Nanobody recognition of auxin-induced protein 15A-like

The target is auxin-induced protein 15A-like from Mesangiospermae, or possibly one domain of it: MLYYDSVAEMPKNQSDEQRRTAPKGHFVVYVGSSRRRFVVPTSYLKNPNFQQLLEESAEEYGFNNPMGIVLPCDESTFERLTAFLDRCSS

The starting design is a nanobody of 121 residues: EVKLVESGGGLVQPGGSLRLSCAASGRILFIIKMGWYRQTPGKQRDLVAGIQFRGNTNYGDSVKGRFTISRDNTKNTVYLQMNSLKPEDTAVYYCAAAVIASARSGGDMYWGQGTQVTVSS

Computed backbone of the complex, before any changes:
């Protein structure tokens, strides 16, 4: 299930550590030029289309991205992918 | 926590070969990419080779055609086969990995402690 954090686009305050924490079975990615924060289920790690996004992230940003995982797609494209993935797992 | 353990460095003559290994262990949800960097004293670490989860590779220009990165799909281990070694390849070689290890952040970069490769007659 896609887990949308209401403060994902604004990691500017002193509670940033809490906003980076994800529930069990989930992890954090950042999407688009705005670096919008998404919390996604670990089940996505088994999907080839999601794996491809991770590989594209590593190719574009290398090993030294201080932000963590930044996916090289826009938010609307990402949300369509996650909606598809959530239906396939139900 | 994730640990990267390198092995296989050593002293070799010009034109010789070495094979480096790097094993990743610990809490690992997903390894996005593993690779090798090298560093000489007073300089920054340079990319040598990388390999993605699905097998795509990339190489630094100075090692293309001489070095080959590969992985063992069952062991979270990558290898660097280094052929036709030159004195310019002398460096400390570091394993690196981009890994999703926990839910605290979107992912982390991990580095090994390094293994010395010396190419000298």
């Amino acid at each position: 299930m896609l887990y949308y954090d209401s403060v994902a686009e604004m990691p500017k305050n002193q509670s940033d550590e809490q906003r980076r924490t994800a529930p069990k079975g989930h992890f954090v990615v950042y999407v688009g030029s705005s670096r919008r924060r998404f919390v996604v289920p670990t089940s996505y790690l088994k999907n080839p289309n999601f794996q491809q996004l991770l590989e594209e992230s590593a190719e574009e940003y290398g090993f030294n991205n201080p932000m963590g995982i930044v996916l090289p797609c826009d938010e609307s494209t990402f949300e369509r992918l996650t909606a598809f993935l959530d239906r396939c797992s139900s | 926590e994730v640990k990267l353990v390198e092995s296989g460095g050593g002293l070799v003559q010009p034109g010789g070969s070495l094979r480096l290994s790097c094993a990743a262990s610990g809490r690992i949800l997903f390894i996005i990419k593993m690779g090798w960097y090298r560093q000489t004293p007073g300089k920054q670490r340079d990319l040598v080779a990388g390999i993605q989860f699905r097998g795509n590779t990339n190489y630094g220009d100075s090692v293309k055609g001489r070095f080959t990165i590969s992985r063992d799909n069952t062991k979270n281990t990558v290898y660097l086969q280094m052929n036709s070694l030159k004195p310019e390849d002398t460096a400390v070689y570091y394993c690196a990995a981009a890994v999703i290890a926990s839910a605290r952040s979107g992912g982390d970069m991990y580095w090994g402690q390094g293994t010395q490769v010396t190419v000298s007659s």

All structures and effects on binding here are computed, resting on a prediction model's assessment of the interface rather than on measurement. Residues are numbered sequentially along each chain, not by an antibody scheme.

The nanobody sits against a largely helical surface and its adjoining loop. Its CDR1 lays F30 against target L45, Q51 and L54, while CDR2 gathers around target E55. Binder K33, Y37, A96, A98 and M109 surround the target's loop residue F63, and I100 in CDR3 reaches target F27, L54 and I69.

1. The first candidate combines F30L and S105Y. Binder F30 rests on the helical patch, and S105 in CDR3 grazes target R20 and V28. The pair is predicted to bind worse, so the start remains the running best. No reliable placement emerges, leaving the cause open, though leucine may cover the patch less fully than a ring.

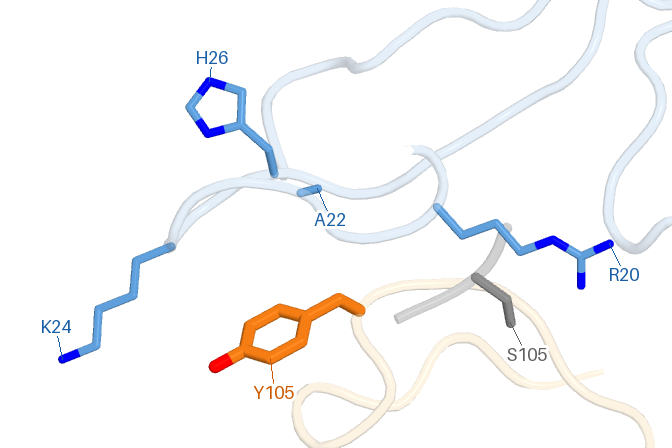
S105Y is overlaid on the earlier pose, the old side chain gray and the new orange, with target R20, A22, K24 and H26 in blue. Each close-up shows one of several predicted models, with close polar atoms joined by dashes; the text follows the consensus of the predictions, so the two can differ.

2. Q52Y replaces a CDR2 glutamine that touches target E55 and hydrogen-bonds to its backbone, while S102L changes a CDR3 residue with no regular partner. Predicted binding is better, making this the running best. Y52 lies against target E55 without that bond, and L102 stays free. Added contacts, binder I32 with target E55 and binder M109 with target N64, may contribute.

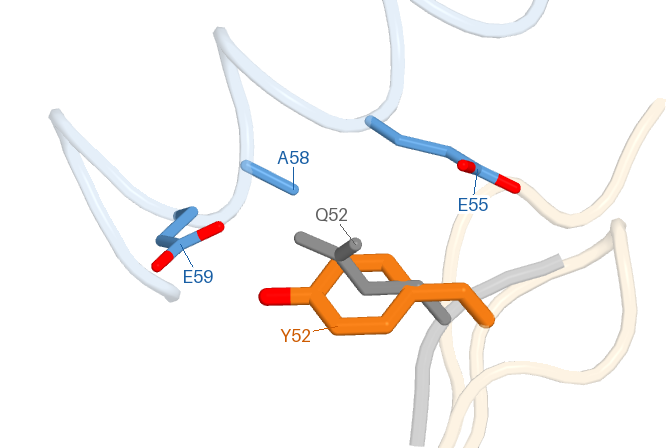
Q52Y is shown beside target E55, A58 and E59.

3. Y52T shrinks the side chain facing target E55, and A98F enlarges one touching target F63. This candidate is predicted to bind better and becomes the running best. In a shifted pose, T52 hydrogen-bonds to target E55 and touches A58, while F98 reaches target G68 and I69. A hydroxyl suits the carboxylate and a ring suits the nonpolar loop, so either swap could be responsible.

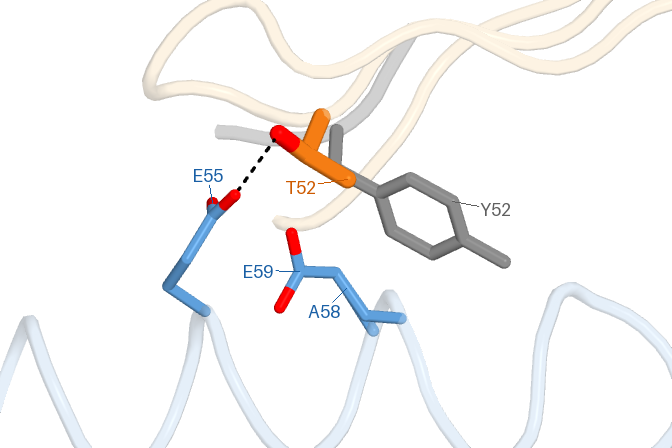
Y52T appears with target E55, A58 and E59, the two binders superimposed.

4. K33Y alters the CDR1 lysine lying across target A58 and F63, and D108L alters an unengaged CDR3 aspartate. The prediction is far worse binding, and both are dropped. Y33 retains only target F63, the pose shifts, and binder Y37 loses that same ring. Tyrosine may fit poorly where a flexible chain lay.

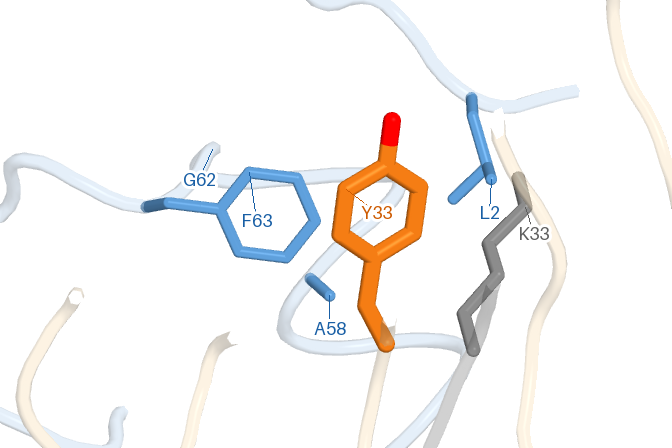
K33Y is drawn among target L2, A58, G62 and F63.

5. K33A shortens the same lysine on target A58 and F63, while D108E lengthens the free aspartate. This pair is also predicted to bind far worse than candidate 3. A33 still meets target F63, but binder positions 32, 33 and 52 all lose target A58. Since E108 remains unengaged, the missing lysine is the likelier cause.

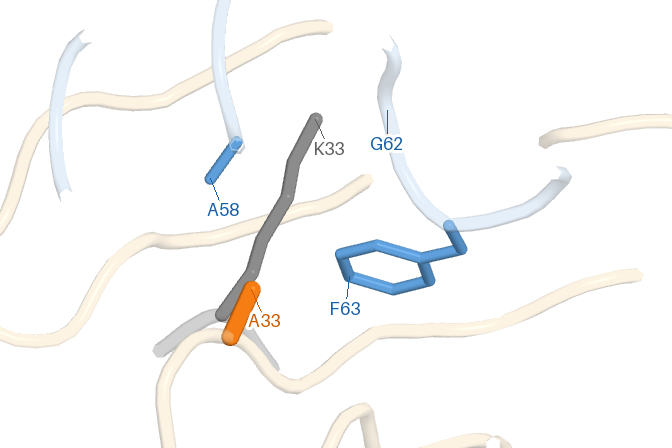
K33A is shown with target A58, G62 and F63.

6. G50W adds a ring at a CDR2 position without a partner, and A97F adds one where CDR3 brushes target F63. Predicted binding is essentially unchanged, so candidate 3 stays. W50 meets target E59 and F63, F97 remains peripheral, and binder K33 gains a hydrogen bond to the backbone of target Y61. The contacts do not explain the lack of benefit.

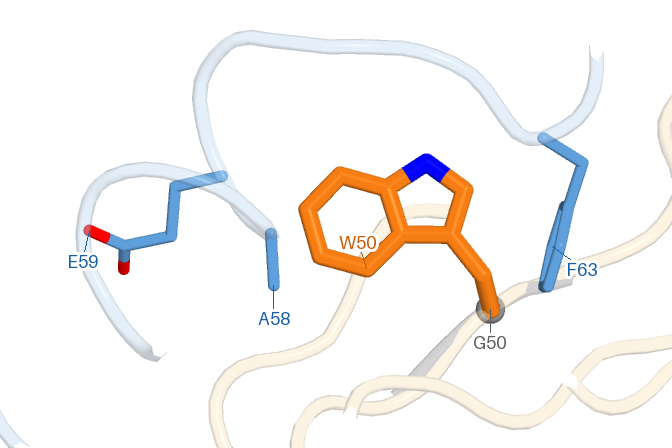
G50W appears beside target A58, E59 and F63.

7. M34I changes a CDR1 residue at the fringe of target F63, and I100F changes the isoleucine now nestled among target F27, L45 and I69. Together they are predicted to bind far worse and are set aside. The binder cannot be placed with confidence. One possibility is that this hydrophobic site cannot accommodate a ring.

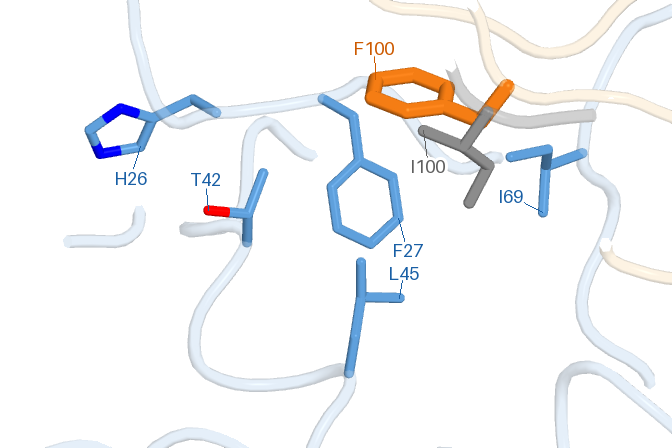
I100F is drawn with target H26, F27, T42, L45 and I69.

8. R54E reverses a CDR2 charge, and I100L reshapes the contact with target F27, L45 and I69. Binder R54 touches target Q51 and hydrogen-bonds with P48, Q52 and E55. Modelled binding is far worse, and neither swap is kept. Without a dependable pose the reason is uncertain, but glutamate near target E55 could be repelled.

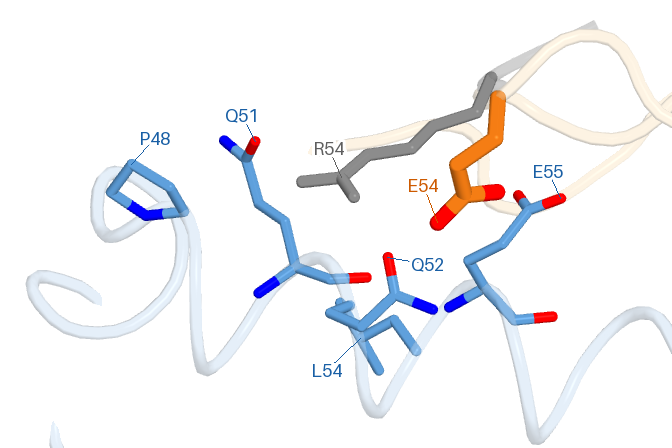
R54E is overlaid on the earlier pose beside target P48, Q51, Q52 and E55.

9. F30H puts a polar ring where phenylalanine meets target L45, Q51 and L54, and K33D puts an acid where lysine meets target A58 and F63. The candidate is predicted to bind far worse and is discarded. Its position is unresolved, though both swaps plausibly sacrifice nonpolar contact.

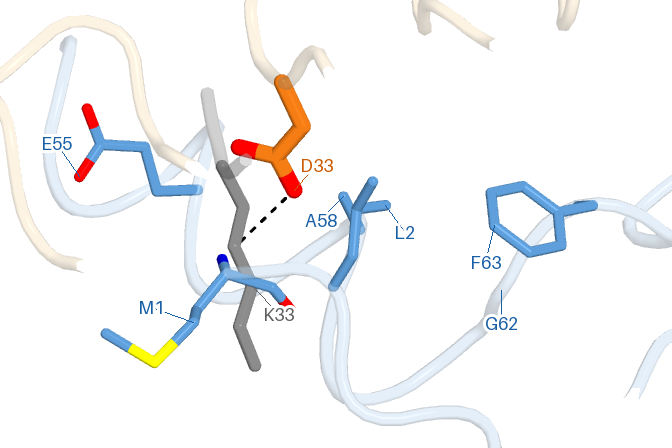
K33D is shown near target E55, A58, G62 and F63.

10. M34F and G106L enlarge marginal residues, the first skimming target F63 and the second, in CDR3, target V28 and I69. Binding is predicted to be worse, leaving candidate 3 the running best. F34 stays marginal, L106 meets target R20, V28 and Y30, and binder T52 loses target A58. Giving up glycine's flexibility may outweigh the added contact.

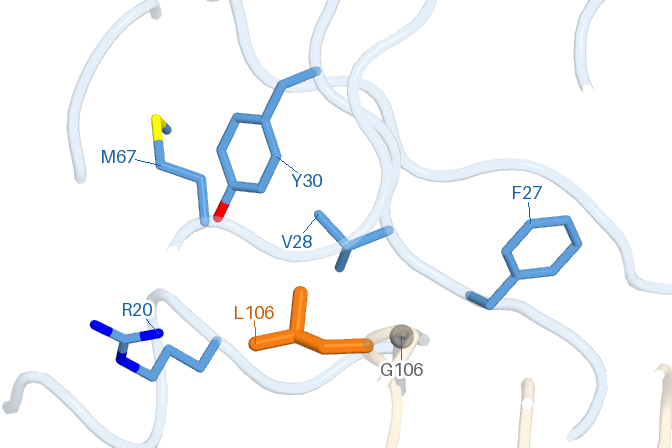
G106L appears with target R20, F27, V28 and Y30.

11. D108Y replaces the unengaged aspartate, and M109P replaces a methionine resting on target F63. The result is predicted to bind better and takes over as the running best. Y108 finds no lasting partner, while P109 meets target N64. As the pose shifts, binder K33 gains hydrogen bonds to the backbone of target Y61 and G62. Proline may stiffen CDR3 favorably, although its effect is not isolated.

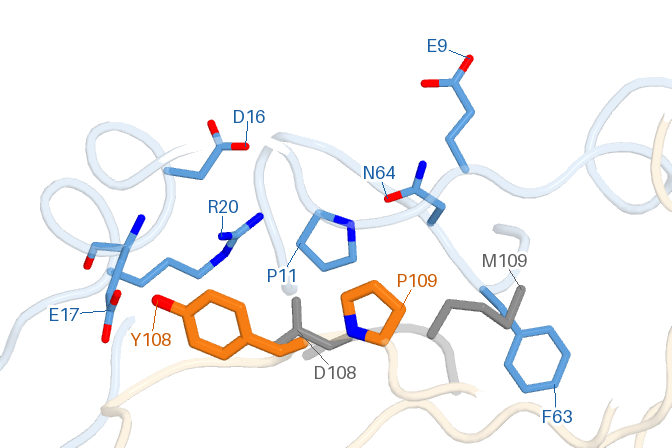
M109P and D108Y are drawn with target residues including R20, F63 and N64.

12. T52R removes the threonine that hydrogen-bonds to target E55 and touches A58, while R104H changes a free CDR3 residue. Against candidate 11, predicted binding is far worse, so neither is retained. R52 forms a salt bridge with target E59, and H104 stays free. However, the pose shifts, separating binder K33 from target Y61 and binder F53 from target L54, which may cost more than the bridge provides.

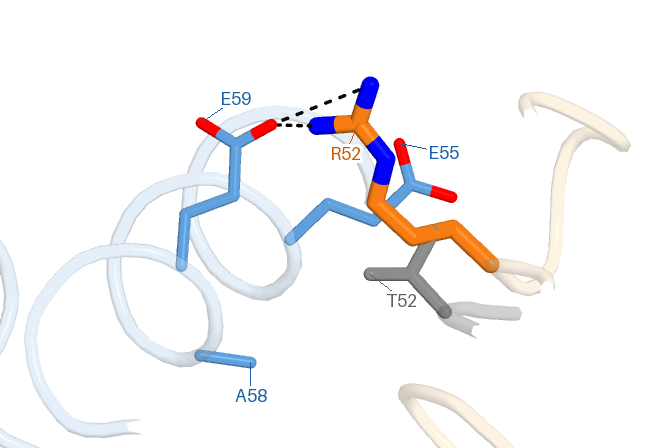
T52R is shown beside target E55, A58 and E59.

13. R54E replaces the arginine spanning target P48, Q51, Q52 and E55, and P109F replaces the proline on target N64. This combination is predicted to bind far worse and is dropped. The binder docks differently, with E54 salt-bridged to target R37 and F109 against target M10, P11 and P23. The relocation suggests that the original site no longer suits it.

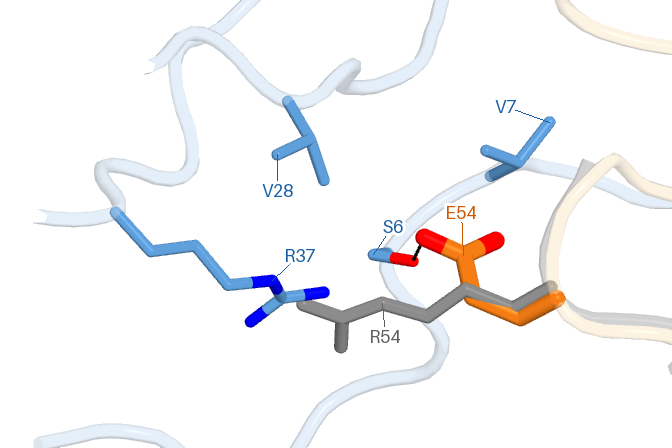
R54E appears with target S6, V7, V28 and R37, the two binders superimposed.

14. K33D changes the lysine now bonded to the backbone of target A58, Y61 and G62, and I100L changes the isoleucine on target F27, L45 and I69. Far worse binding is predicted, and candidate 11 stands. No trustworthy pose results, but aspartate cannot donate lysine's hydrogen bonds, a likely handicap.

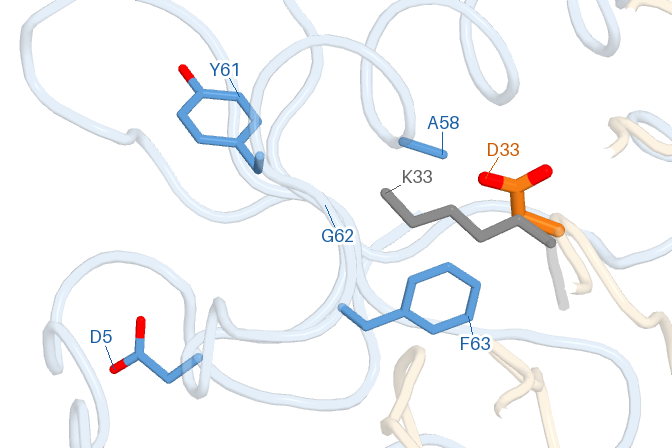
K33D is drawn among target A58, Y61, G62 and F63.

15. F30I removes the ring on target L45 and L54, while N56D alters a CDR2 asparagine hydrogen-bonded to target E55 and E59. The pair is predicted to bind far worse and is not kept. In a shifted pose, I30 reaches only target L45, and D56 sits close to the like-charged target E55. Repulsion and thinner packing probably both contribute.

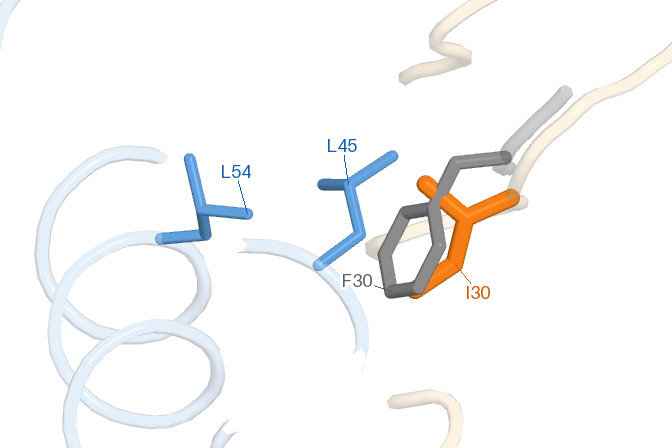
F30I is shown with target L45 and L54.

16. F53M replaces the CDR2 ring lying across target Q51, L54 and E55, and G106Q replaces the glycine near target F27, V28 and I69. Predicted binding is worse, and the running best holds. M53 loses target Q51, while Q106 makes only glancing contact. A flexible chain may cover the helix less well, or the glycine may again be missed.

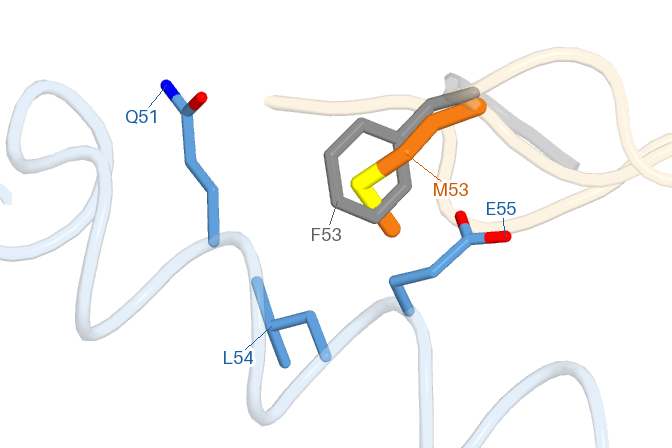
F53M appears beside target Q51, L54 and E55.

Candidate 11 is the best overall, differing from the start by Q52T, A98F, S102L, D108Y and M109P. It is predicted to bind far better than the start, with moderate confidence in the modelled interface.

Its sequence is: EVKLVESGGGLVQPGGSLRLSCAASGRILFIIKMGWYRQTPGKQRDLVAGITFRGNTNYGDSVKGRFTISRDNTKNTVYLQMNSLKPEDTAVYYCAAFVIALARSGGYPYWGQGTQVTVSS

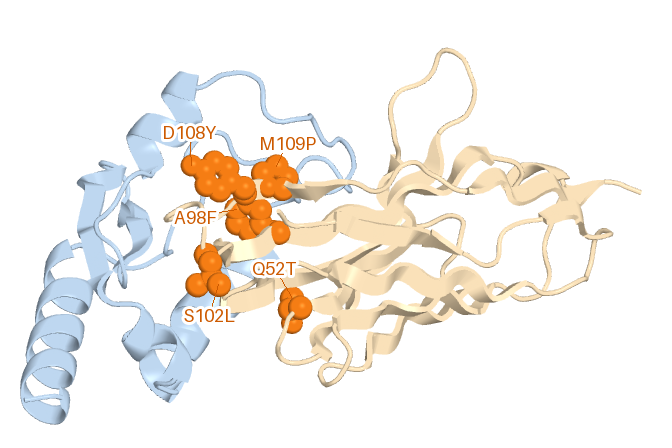
The final complex shows the target in pale blue and the binder in pale orange, with side chains that differ from the start as orange spheres.

The predictions favor a binder that covers the target's nonpolar patches and donates hydrogen bonds around them. Aromatic F30 and F53 cover the helical surface around target L54, I100 fits among target F27, L45 and I69, and Y37 and F98 meet target F63. Binder K33 offers both a long carbon chain and an amine for the loop's backbone, with P109 on nearby target N64. Neutral donors T52 and N56 suit target E55, flanked by the binder's positive R54.

They disfavor acids at binder positions 33, 54 and 56, arginine at 52, replacements for F30, K33 or I100, and bulk at G106. Because every swap comes paired with another, these preferences remain inferences, and an added contact or salt bridge does not by itself ensure better predicted binding.